# Side-chain swaps at the interface between an antibody Fv and an Actinoplanes DNA-binding protein

## The starting complex

The target is a DNA-binding protein from Actinoplanes, and the binder is an antibody Fv made of a heavy and a light chain. Every structure here is modelled, and every effect on binding is a computed estimate that no experiment has tested. Residues are numbered sequentially along each chain.

Target sequence: MGSRFVGAREIERWFGVSRQRVQQLIARPDWPAPCAVLAMGKIWLHEDIAAWAAEHRPELTPDDDPDDSGRPGA

Starting design: VH: QVHLVQSGAEVKEPGSSVTVSCKASGGSFGNFAISWVRQAPGQGLEWMGGIFAIYQLSTSAQRFQGRVTFTADESTTTVYMDLSSLRSDDTAVYYCARALFDIDESGNIYKGLGLDSWGQGTLVTVSS VL: EIVMTQSPATLSLSSGERATLSCRASRSIYDDLAWYQQKPGQAPRLLIYDASTLATGFSARFAGSGSGTEFTLTISSLQSEDSAIYYCQQNVELMSYTFGQGTKVEIK

Co-folded model of the target and the binder:
Amino acid sequence: MGSRFVGAREIERWFGVSRQRVQQLIARPDWPAPCAVLAMGKIWLHEDIAAWAAEHRPELTPDDDPDDSGRPGA
Amino acid sequence: QVHLVQSGAEVKEPGSSVTVSCKASGGSFGNFAISWVRQAPGQGLEWMGGIFAIYQLSTSAQRFQGRVTFTADESTTTVYMDLSSLRSDDTAVYYCARALFDIDESGNIYKGLGLDSWGQGTLVTVSS
Amino acid sequence: EIVMTQSPATLSLSSGERATLSCRASRSIYDDLAWYQQKPGQAPRLLIYDASTLATGFSARFAGSGSGTEFTLTISSLQSEDSAIYYCQQNVELMSYTFGQGTKVEIK
């Protein structure tokens, strides 16, 4: 019932990369499919991005819960 | 401009459920991201959750998880909030509101901007 | 959880005075802050977004400022129609909102 949604700015903050780099990541064939493609734009589930990052960017913060213990900052 | 019209006031017994409807017009249903916010008498605003209508993709505030469900009907351009196991402290005005977003140059939702169009509110009174 | 705290609870001023309303976040919310105006018997109206951008239909007498954890809404010359409750609201994550408890502005 309760999903956590992620847009491009949250990916910038989470991965610590530029807007241009996020656009490059999203364009990869192995980037997670958006959970919705609204008429106004694409949006993702946090859990899908986390699973992708665990496989492709293991240097990112693996187990921090953004609800309780802090913001993605790395 | 989006217009949101809500269903009428409800009086409910404790332990029952309520459904509040929110009919949207003046825009594309594919652009409707609807949040629900309630306000108990004399109290502040409390966000309950929301839905991306065309995808039936919803989220809820943790304190309402297990009690609230959001659904949408594209054919009538209407979003619904169902709140179950009602108790007297659920007495409030329930608002639906459209969430506004910025979009980046590549067609991604970038960030939220707030709730820019609000329904008129629906008073739900739960008997004590 | 991000907690939003507003002060004062009530601000009573004469017409023409400057009103200053404060909103504090429990951790950095960058500039992801909105302000709403709510008059009695009405739904809230979006007043400010992105901490400082004035929504359409509001006078330039309203100004938002701040970033990080400290934010301010200023009404430069209070008019009788500005009597309302003002709420701040964070939106750091998509479709996840927290409101402050509100500041009531009254005209003496």

The heavy chain supplies most of the interface. Phe52, Leu57 and Thr59 of CDR-H2 gather around target Phe5, while Tyr55 lies along target Ala36, Val37 and Leu38. In CDR-H3, Ile109 sits against the strand residues from Leu38 to Ile43, and Tyr110 reaches the helical residues Arg9, Glu12 and Arg19. The light chain covers a neighbouring edge: Asp32 pairs with target Arg9 and Arg13, Glu93 pairs with target Arg4, and Leu94 rests on target Phe5, Val6 and Ile43. This complex is the first parent. Each design below carries one swap relative to the parent of the moment.

## CDR-H1 and CDR-H2 over the target's strands

The first design carries heavy Gly30 to Ser, in CDR-H1. Its predicted affinity is essentially unchanged, and the parent stays. Residue 30 lies at the margin of the interface, with only slight contact to target Leu38 and Ala39 before and after. Neighbouring heavy Asn31 picks up a hydrogen bond to the backbone of target Ala39, but the small hydroxyl at position 30 adds no firm contact of its own, which may be why little changes.

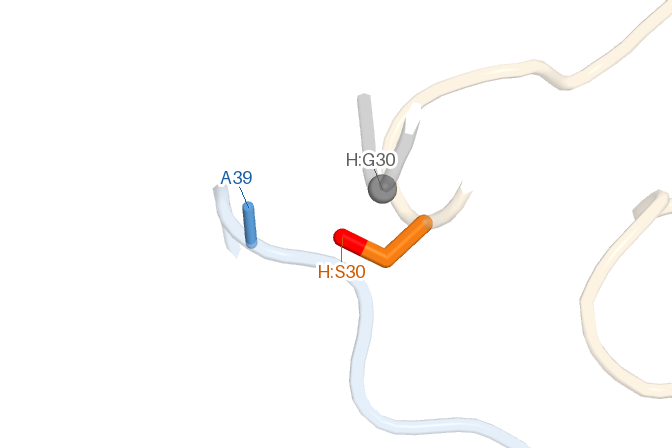
Heavy Gly30 to Ser beside target Ala39, with the old side chain in gray, the new one in orange and the target residue in blue. The close-ups each come from a single predicted structure, whose polar contacts are dashed; the discussion ignores those that don't recur across predictions.

The next design has heavy Phe52 to Trp, in CDR-H2. Predicted affinity again holds level, so the parent is kept. Phe52 lies against target Phe5, Leu38 and Ile43, and Trp52 covers the same three residues. Both side chains are large and aromatic, so this greasy patch probably accepts either.

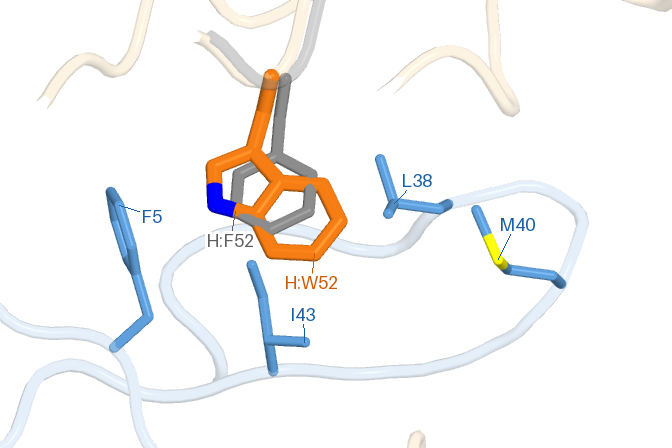
Heavy Phe52 to Trp, with target Phe5, Leu38, Met40 and Ile43.

## CDR-L3 and CDR-H2 around the target's N-terminal segment

On the light chain, Glu93 to Gln changes a CDR-L3 residue. This design is predicted to bind better than the parent and replaces it. Glu93 forms a salt bridge with target Arg4 but also sits close to target Glu10, which has the same charge. Gln93 gives up the salt bridge, settles against target Asp67 and hydrogen-bonds to its backbone. A neutral side chain likely suits a site flanked by acidic Glu10 and Asp67 better than a negative one.

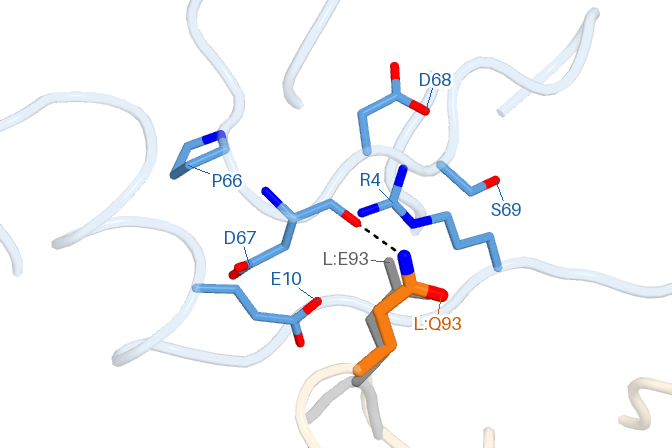
Light Glu93 to Gln, with target Arg4, Glu10, Pro66, Asp67, Asp68 and Ser69.

In CDR-H2, the swap is heavy Thr59 to Asp. Predicted affinity decreases, and the parent is retained. Thr59 hydrogen-bonds to the backbone of target Ser3 and rests on target Phe5. Asp59 turns to target Arg4 instead, bonding to its backbone and leaving Phe5 uncovered. A charged group is probably a poorer neighbour for this aromatic ring than the methyl-bearing Thr.

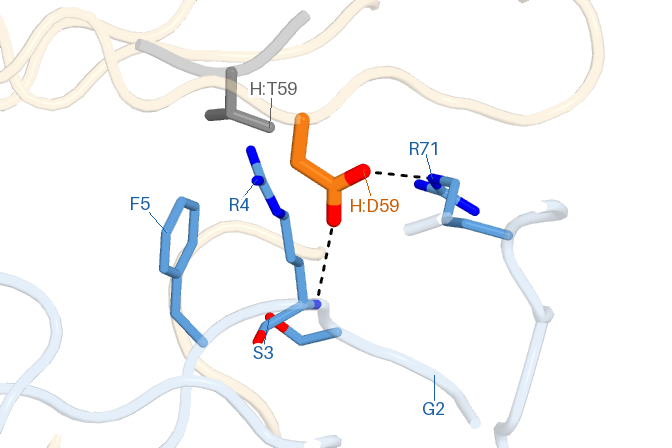
Heavy Thr59 to Asp, with target Gly2, Ser3, Arg4, Phe5 and Arg71.

Back in CDR-L3, light Leu94 to Arg is the next swap. It is predicted to bind worse, leaving the parent in place. Leu94 nestles among target Phe5, Val6 and Ile43. Arg94 keeps contact with Phe5 and Ile43, loses Val6, and gains a salt bridge to target Glu10. The new charge pair does not rescue the design, perhaps because a positive charge is costly among greasy neighbours. Heavy Thr59 also loses its hydrogen bond to target Ser3, so the effect may not be purely local.

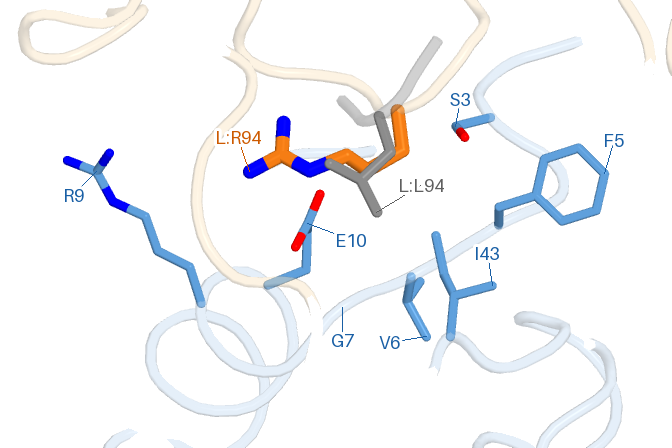
Light Leu94 to Arg, with target Ser3, Phe5, Val6, Gly7, Arg9, Glu10 and Ile43.

## CDR-H3 and CDR-H1 near target Gln23 and Met40

Heavy Ser106 to Val falls in the part of CDR-H3 that faces target Gln23. Predicted affinity is about the same, and the parent carries on. Ser106 and Val106 both lie against Gln23, although adjacent heavy Glu105 loses its own contact there. Gln23 seems indifferent to whether this small side chain is polar or greasy.

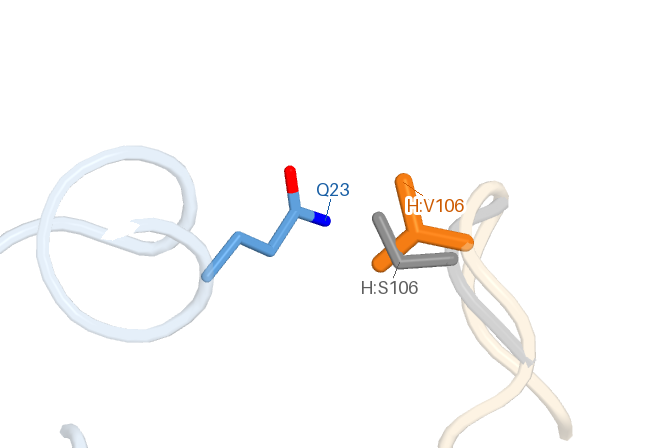
Heavy Ser106 to Val beside target Gln23.

One residue earlier, heavy Glu105 to Asp shortens an acidic side chain. The design is predicted to bind about as well as the parent, which remains. Glu105 forms a salt bridge with target Arg19 and rests on Gln23; the shorter Asp105 loses the salt bridge and only grazes Gln23. That charge pair therefore appears to contribute little to the predicted affinity.

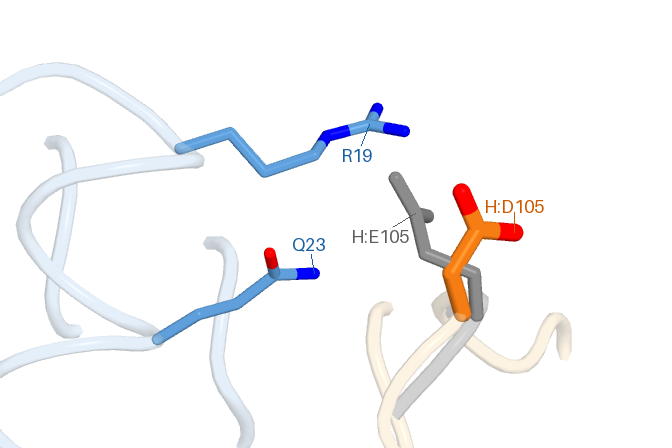
Heavy Glu105 to Asp, with target Arg19 and Gln23.

In CDR-H1, heavy Phe32 to Tyr adds a hydroxyl to an aromatic ring. No real shift in predicted affinity follows, and the parent stands. Phe32 only brushes target Met40, and Tyr32 has no lasting contact with the target. With so little at stake at this position, a neutral result is unsurprising.

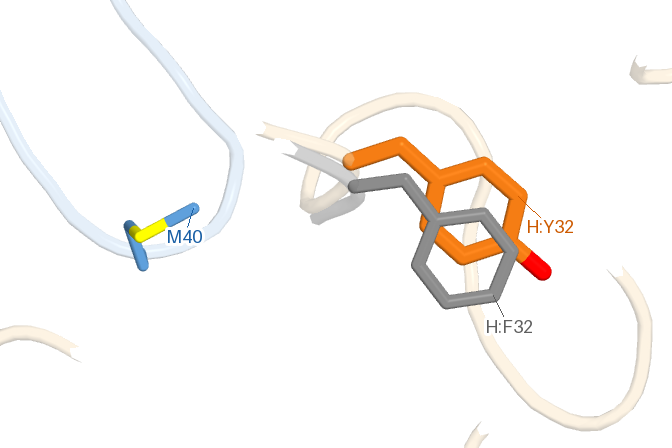
Heavy Phe32 to Tyr beside target Met40.

Heavy Asp104 to Glu returns to CDR-H3 and lengthens an acidic side chain. Predicted affinity decreases, so the parent is unchanged. Asp104 lies at the fringe of target Ala8, Arg19 and Gln23, whereas Glu104 forms a salt bridge with Arg19 and a hydrogen bond to Gln23. Meanwhile, heavy Glu105 loses its salt bridge to Arg19, and both Glu105 and Ser106 lose contact with Gln23. The longer acid may simply displace its neighbours, but the contacts do not fully account for the decrease.

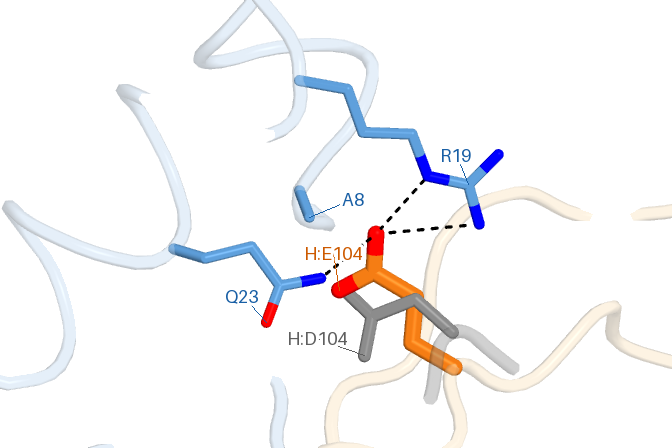
Heavy Asp104 to Glu, with target Ala8, Arg19 and Gln23.

Heavy Ser106 to Ile puts a larger greasy side chain at a position already seen with Val. Predicted affinity is once more nearly the same, and the parent is kept. Ile106 rests on target Gln23 as Ser106 does, while Glu105 again loses its contact there. Ser, Val and Ile all appear acceptable here.

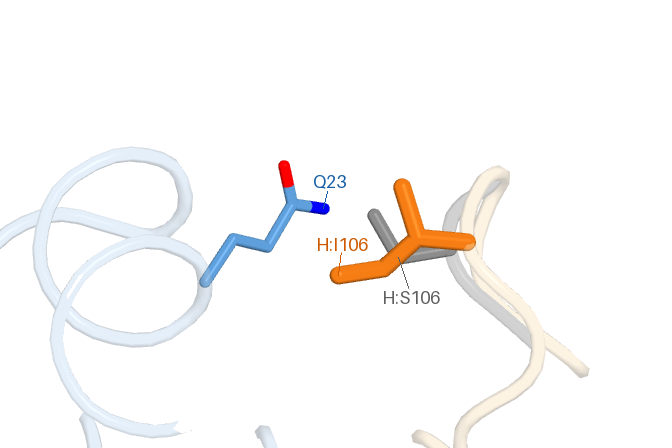
Heavy Ser106 to Ile beside target Gln23.

## CDR-L3 and CDR-H2 beside target Phe5 and the strand

Light Met95 to Leu exchanges one greasy CDR-L3 residue for another. Predicted affinity stays level, and so does the parent. Met95 makes only marginal contact with target Phe5, and Leu95 makes none that lasts. The similar character of the two side chains and their peripheral place fit the flat result.

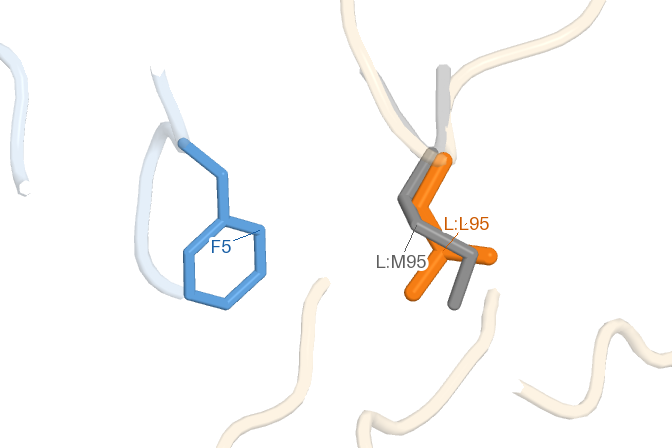
Light Met95 to Leu beside target Phe5.

In CDR-H2, heavy Tyr55 to Asn replaces a large aromatic residue with a small polar one. This design is predicted to bind better and becomes the new parent. Tyr55 lies on target Ala36 and Val37 and hydrogen-bonds to the Val37 backbone. Asn55 gives up that coverage and hydrogen-bonds to the backbone of target Cys35. A compact polar side chain apparently suits this stretch of exposed backbone better than a broad ring. Heavy Thr59 and light Met95 also gain contacts, with target Ser3 and Phe5 respectively.

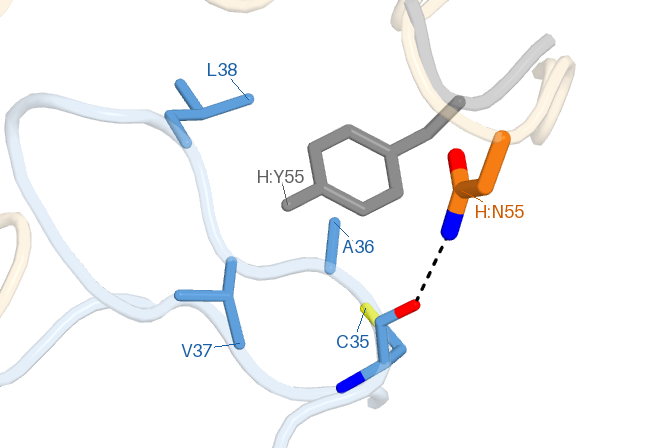
Heavy Tyr55 to Asn, with target Cys35, Ala36, Val37 and Leu38.

## The start of CDR-H3

Heavy Ala99 to Val enlarges a greasy residue away from the target. Predicted affinity increases, and this design takes over as the parent. Neither Ala99 nor Val99 touches the target, so any benefit must be indirect. Heavy Tyr110 gains a backbone-to-backbone hydrogen bond with target Ala8; the bulkier Val may help support the loop, though the contacts cannot show this.

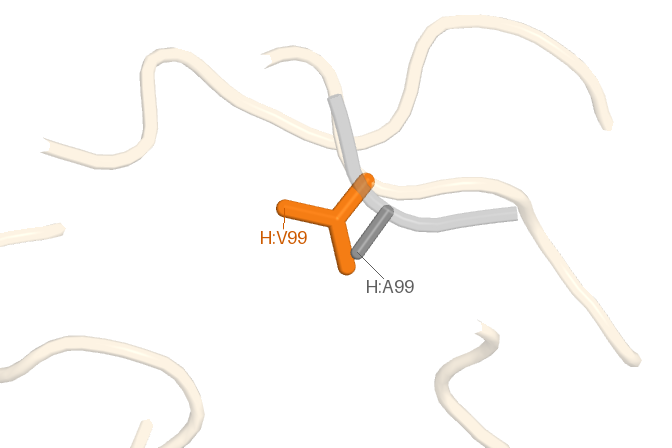
Heavy Ala99 to Val, with no target residue close enough to be drawn.

At the adjacent position, heavy Leu100 to Arg brings in a positive charge. The design is predicted to bind worse, and the parent remains. Residue 100 has no direct contact with the target in either form. However, heavy Tyr110 loses its backbone bond to target Ala8, and heavy Lys111 comes close to the like-charged target Arg9. A new salt bridge from light Asp31 to Arg9 does not make up for this. Replacing a greasy residue with a charged one may disturb the loop.

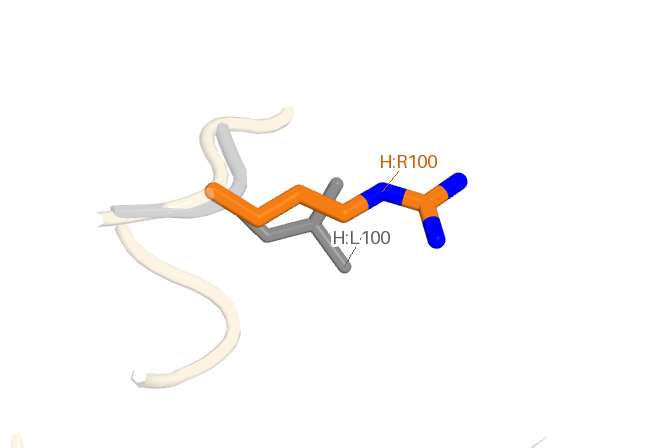
Heavy Leu100 to Arg, with no target residue close enough to be drawn.

## CDR-H1, CDR-H2 and CDR-H3 along the target's strands

Heavy Asn31 to Thr alters a CDR-H1 residue that faces the strand. Predicted affinity drops sharply, and the parent is retained. Asn31 hydrogen-bonds to the backbone of target Ala39 and Met40 while resting on both. Thr31 keeps the contact but loses the hydrogen bonds, which probably matter most here. Other losses accompany the swap: heavy Ile109 leaves target Ile43, and heavy Tyr110 loses its backbone bond to target Ala8.

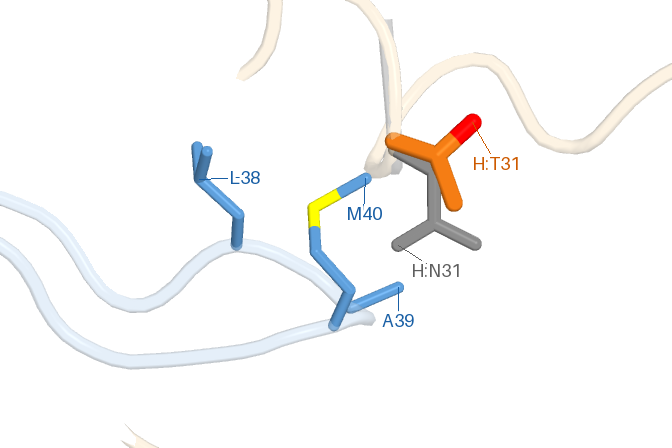
Heavy Asn31 to Thr, with target Leu38, Ala39 and Met40.

Heavy Ala53 to Asp introduces a negative charge in CDR-H2. It is predicted to bind worse, so the parent holds. Neither side chain reaches the target. Heavy Asn31 loses its hydrogen bond to the backbone of target Ala39, while heavy Ser58 gains a backbone pairing with target Ser3. The added charge may unsettle the surrounding loops, but the contacts offer only a partial explanation.

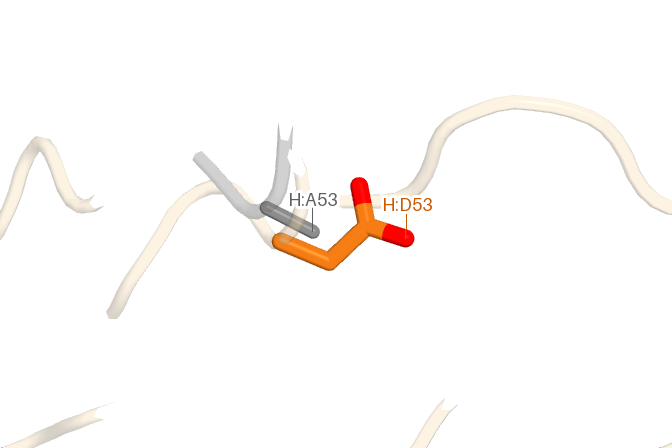
Heavy Ala53 to Asp, with no target residue close enough to be drawn.

Heavy Ile109 to Asp places a charge in the middle of CDR-H3. Predicted affinity falls by a wide margin, and the parent is not replaced. Ile109 rests on target Met40, Gly41, Lys42 and Ile43 and forms backbone-to-backbone hydrogen bonds with target Ala8 and Lys42. Asp109 loses all of these and gains a salt bridge to target Arg19. Heavy Gly107 also loses its backbone bond to Lys42. One charge pair seems a poor exchange for a greasy anchor and its surrounding contacts.

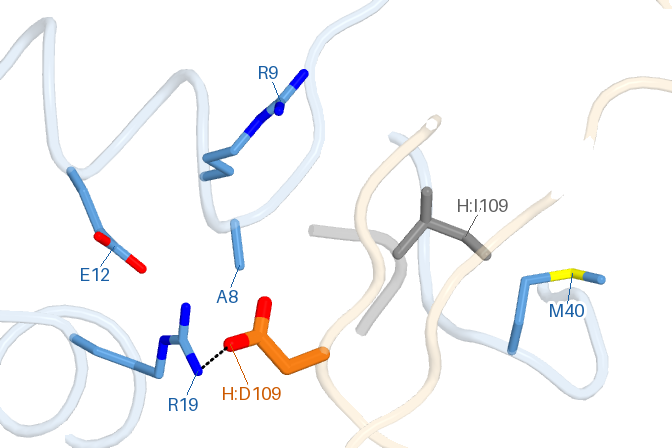
Heavy Ile109 to Asp, with the old binder laid onto the new pose and target Ala8, Arg9, Glu12, Arg19 and Met40.

## The final design

The overall best design is the last parent, which combines light Glu93 to Gln, heavy Tyr55 to Asn and heavy Ala99 to Val. Its predicted affinity is far higher than that of the starting design.

Final design: VH: QVHLVQSGAEVKEPGSSVTVSCKASGGSFGNFAISWVRQAPGQGLEWMGGIFAINQLSTSAQRFQGRVTFTADESTTTVYMDLSSLRSDDTAVYYCARVLFDIDESGNIYKGLGLDSWGQGTLVTVSS VL: EIVMTQSPATLSLSSGERATLSCRASRSIYDDLAWYQQKPGQAPRLLIYDASTLATGFSARFAGSGSGTEFTLTISSLQSEDSAIYYCQQNVQLMSYTFGQGTKVEIK

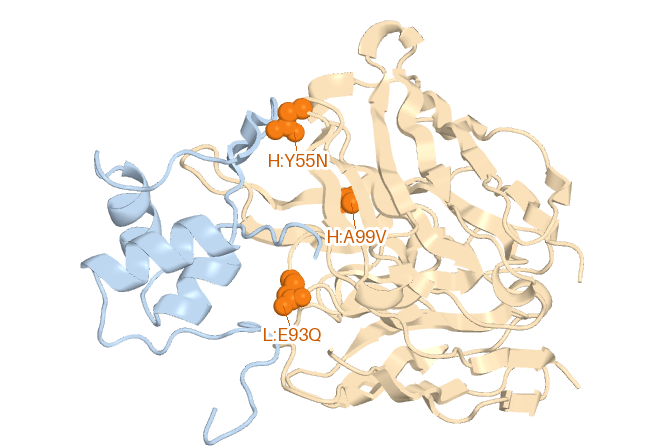
The whole final complex, with the target in pale blue, the binder in pale orange and the side chains that differ from the start as orange spheres.

## What this target asks of a binder

The predictions favor a heavy chain that grips the target's strands with both greasy and polar side chains. Position 109 calls for a greasy residue such as Ile against Met40 to Ile43, and position 31 for Asn, which can bond to the backbone of Ala39 and Met40. At position 55, a small polar Asn is preferred to Tyr. Position 52 accepts Phe or Trp over Phe5, Leu38 and Ile43, and Thr59 serves better than Asp beside Phe5.

On the light chain, position 94 favors greasy Leu over Arg, and position 93 favors neutral Gln over Glu near Glu10 and Asp67. Away from direct contact, heavy Val99 is preferred to Ala and heavy Leu100 to Arg, for reasons that remain uncertain.

The main thing to avoid is placing a charge on or beside the greasy parts of the interface: in these predictions, new salt bridges do not compensate at light 94 or heavy 109. Near Gln23 and Arg19, heavy 106 tolerates Ser, Val or Ile, and heavy 105 tolerates Glu or Asp, but lengthening Asp104 to Glu is unfavorable. Effort there promises less than preserving the contacts along the strands and around Phe5.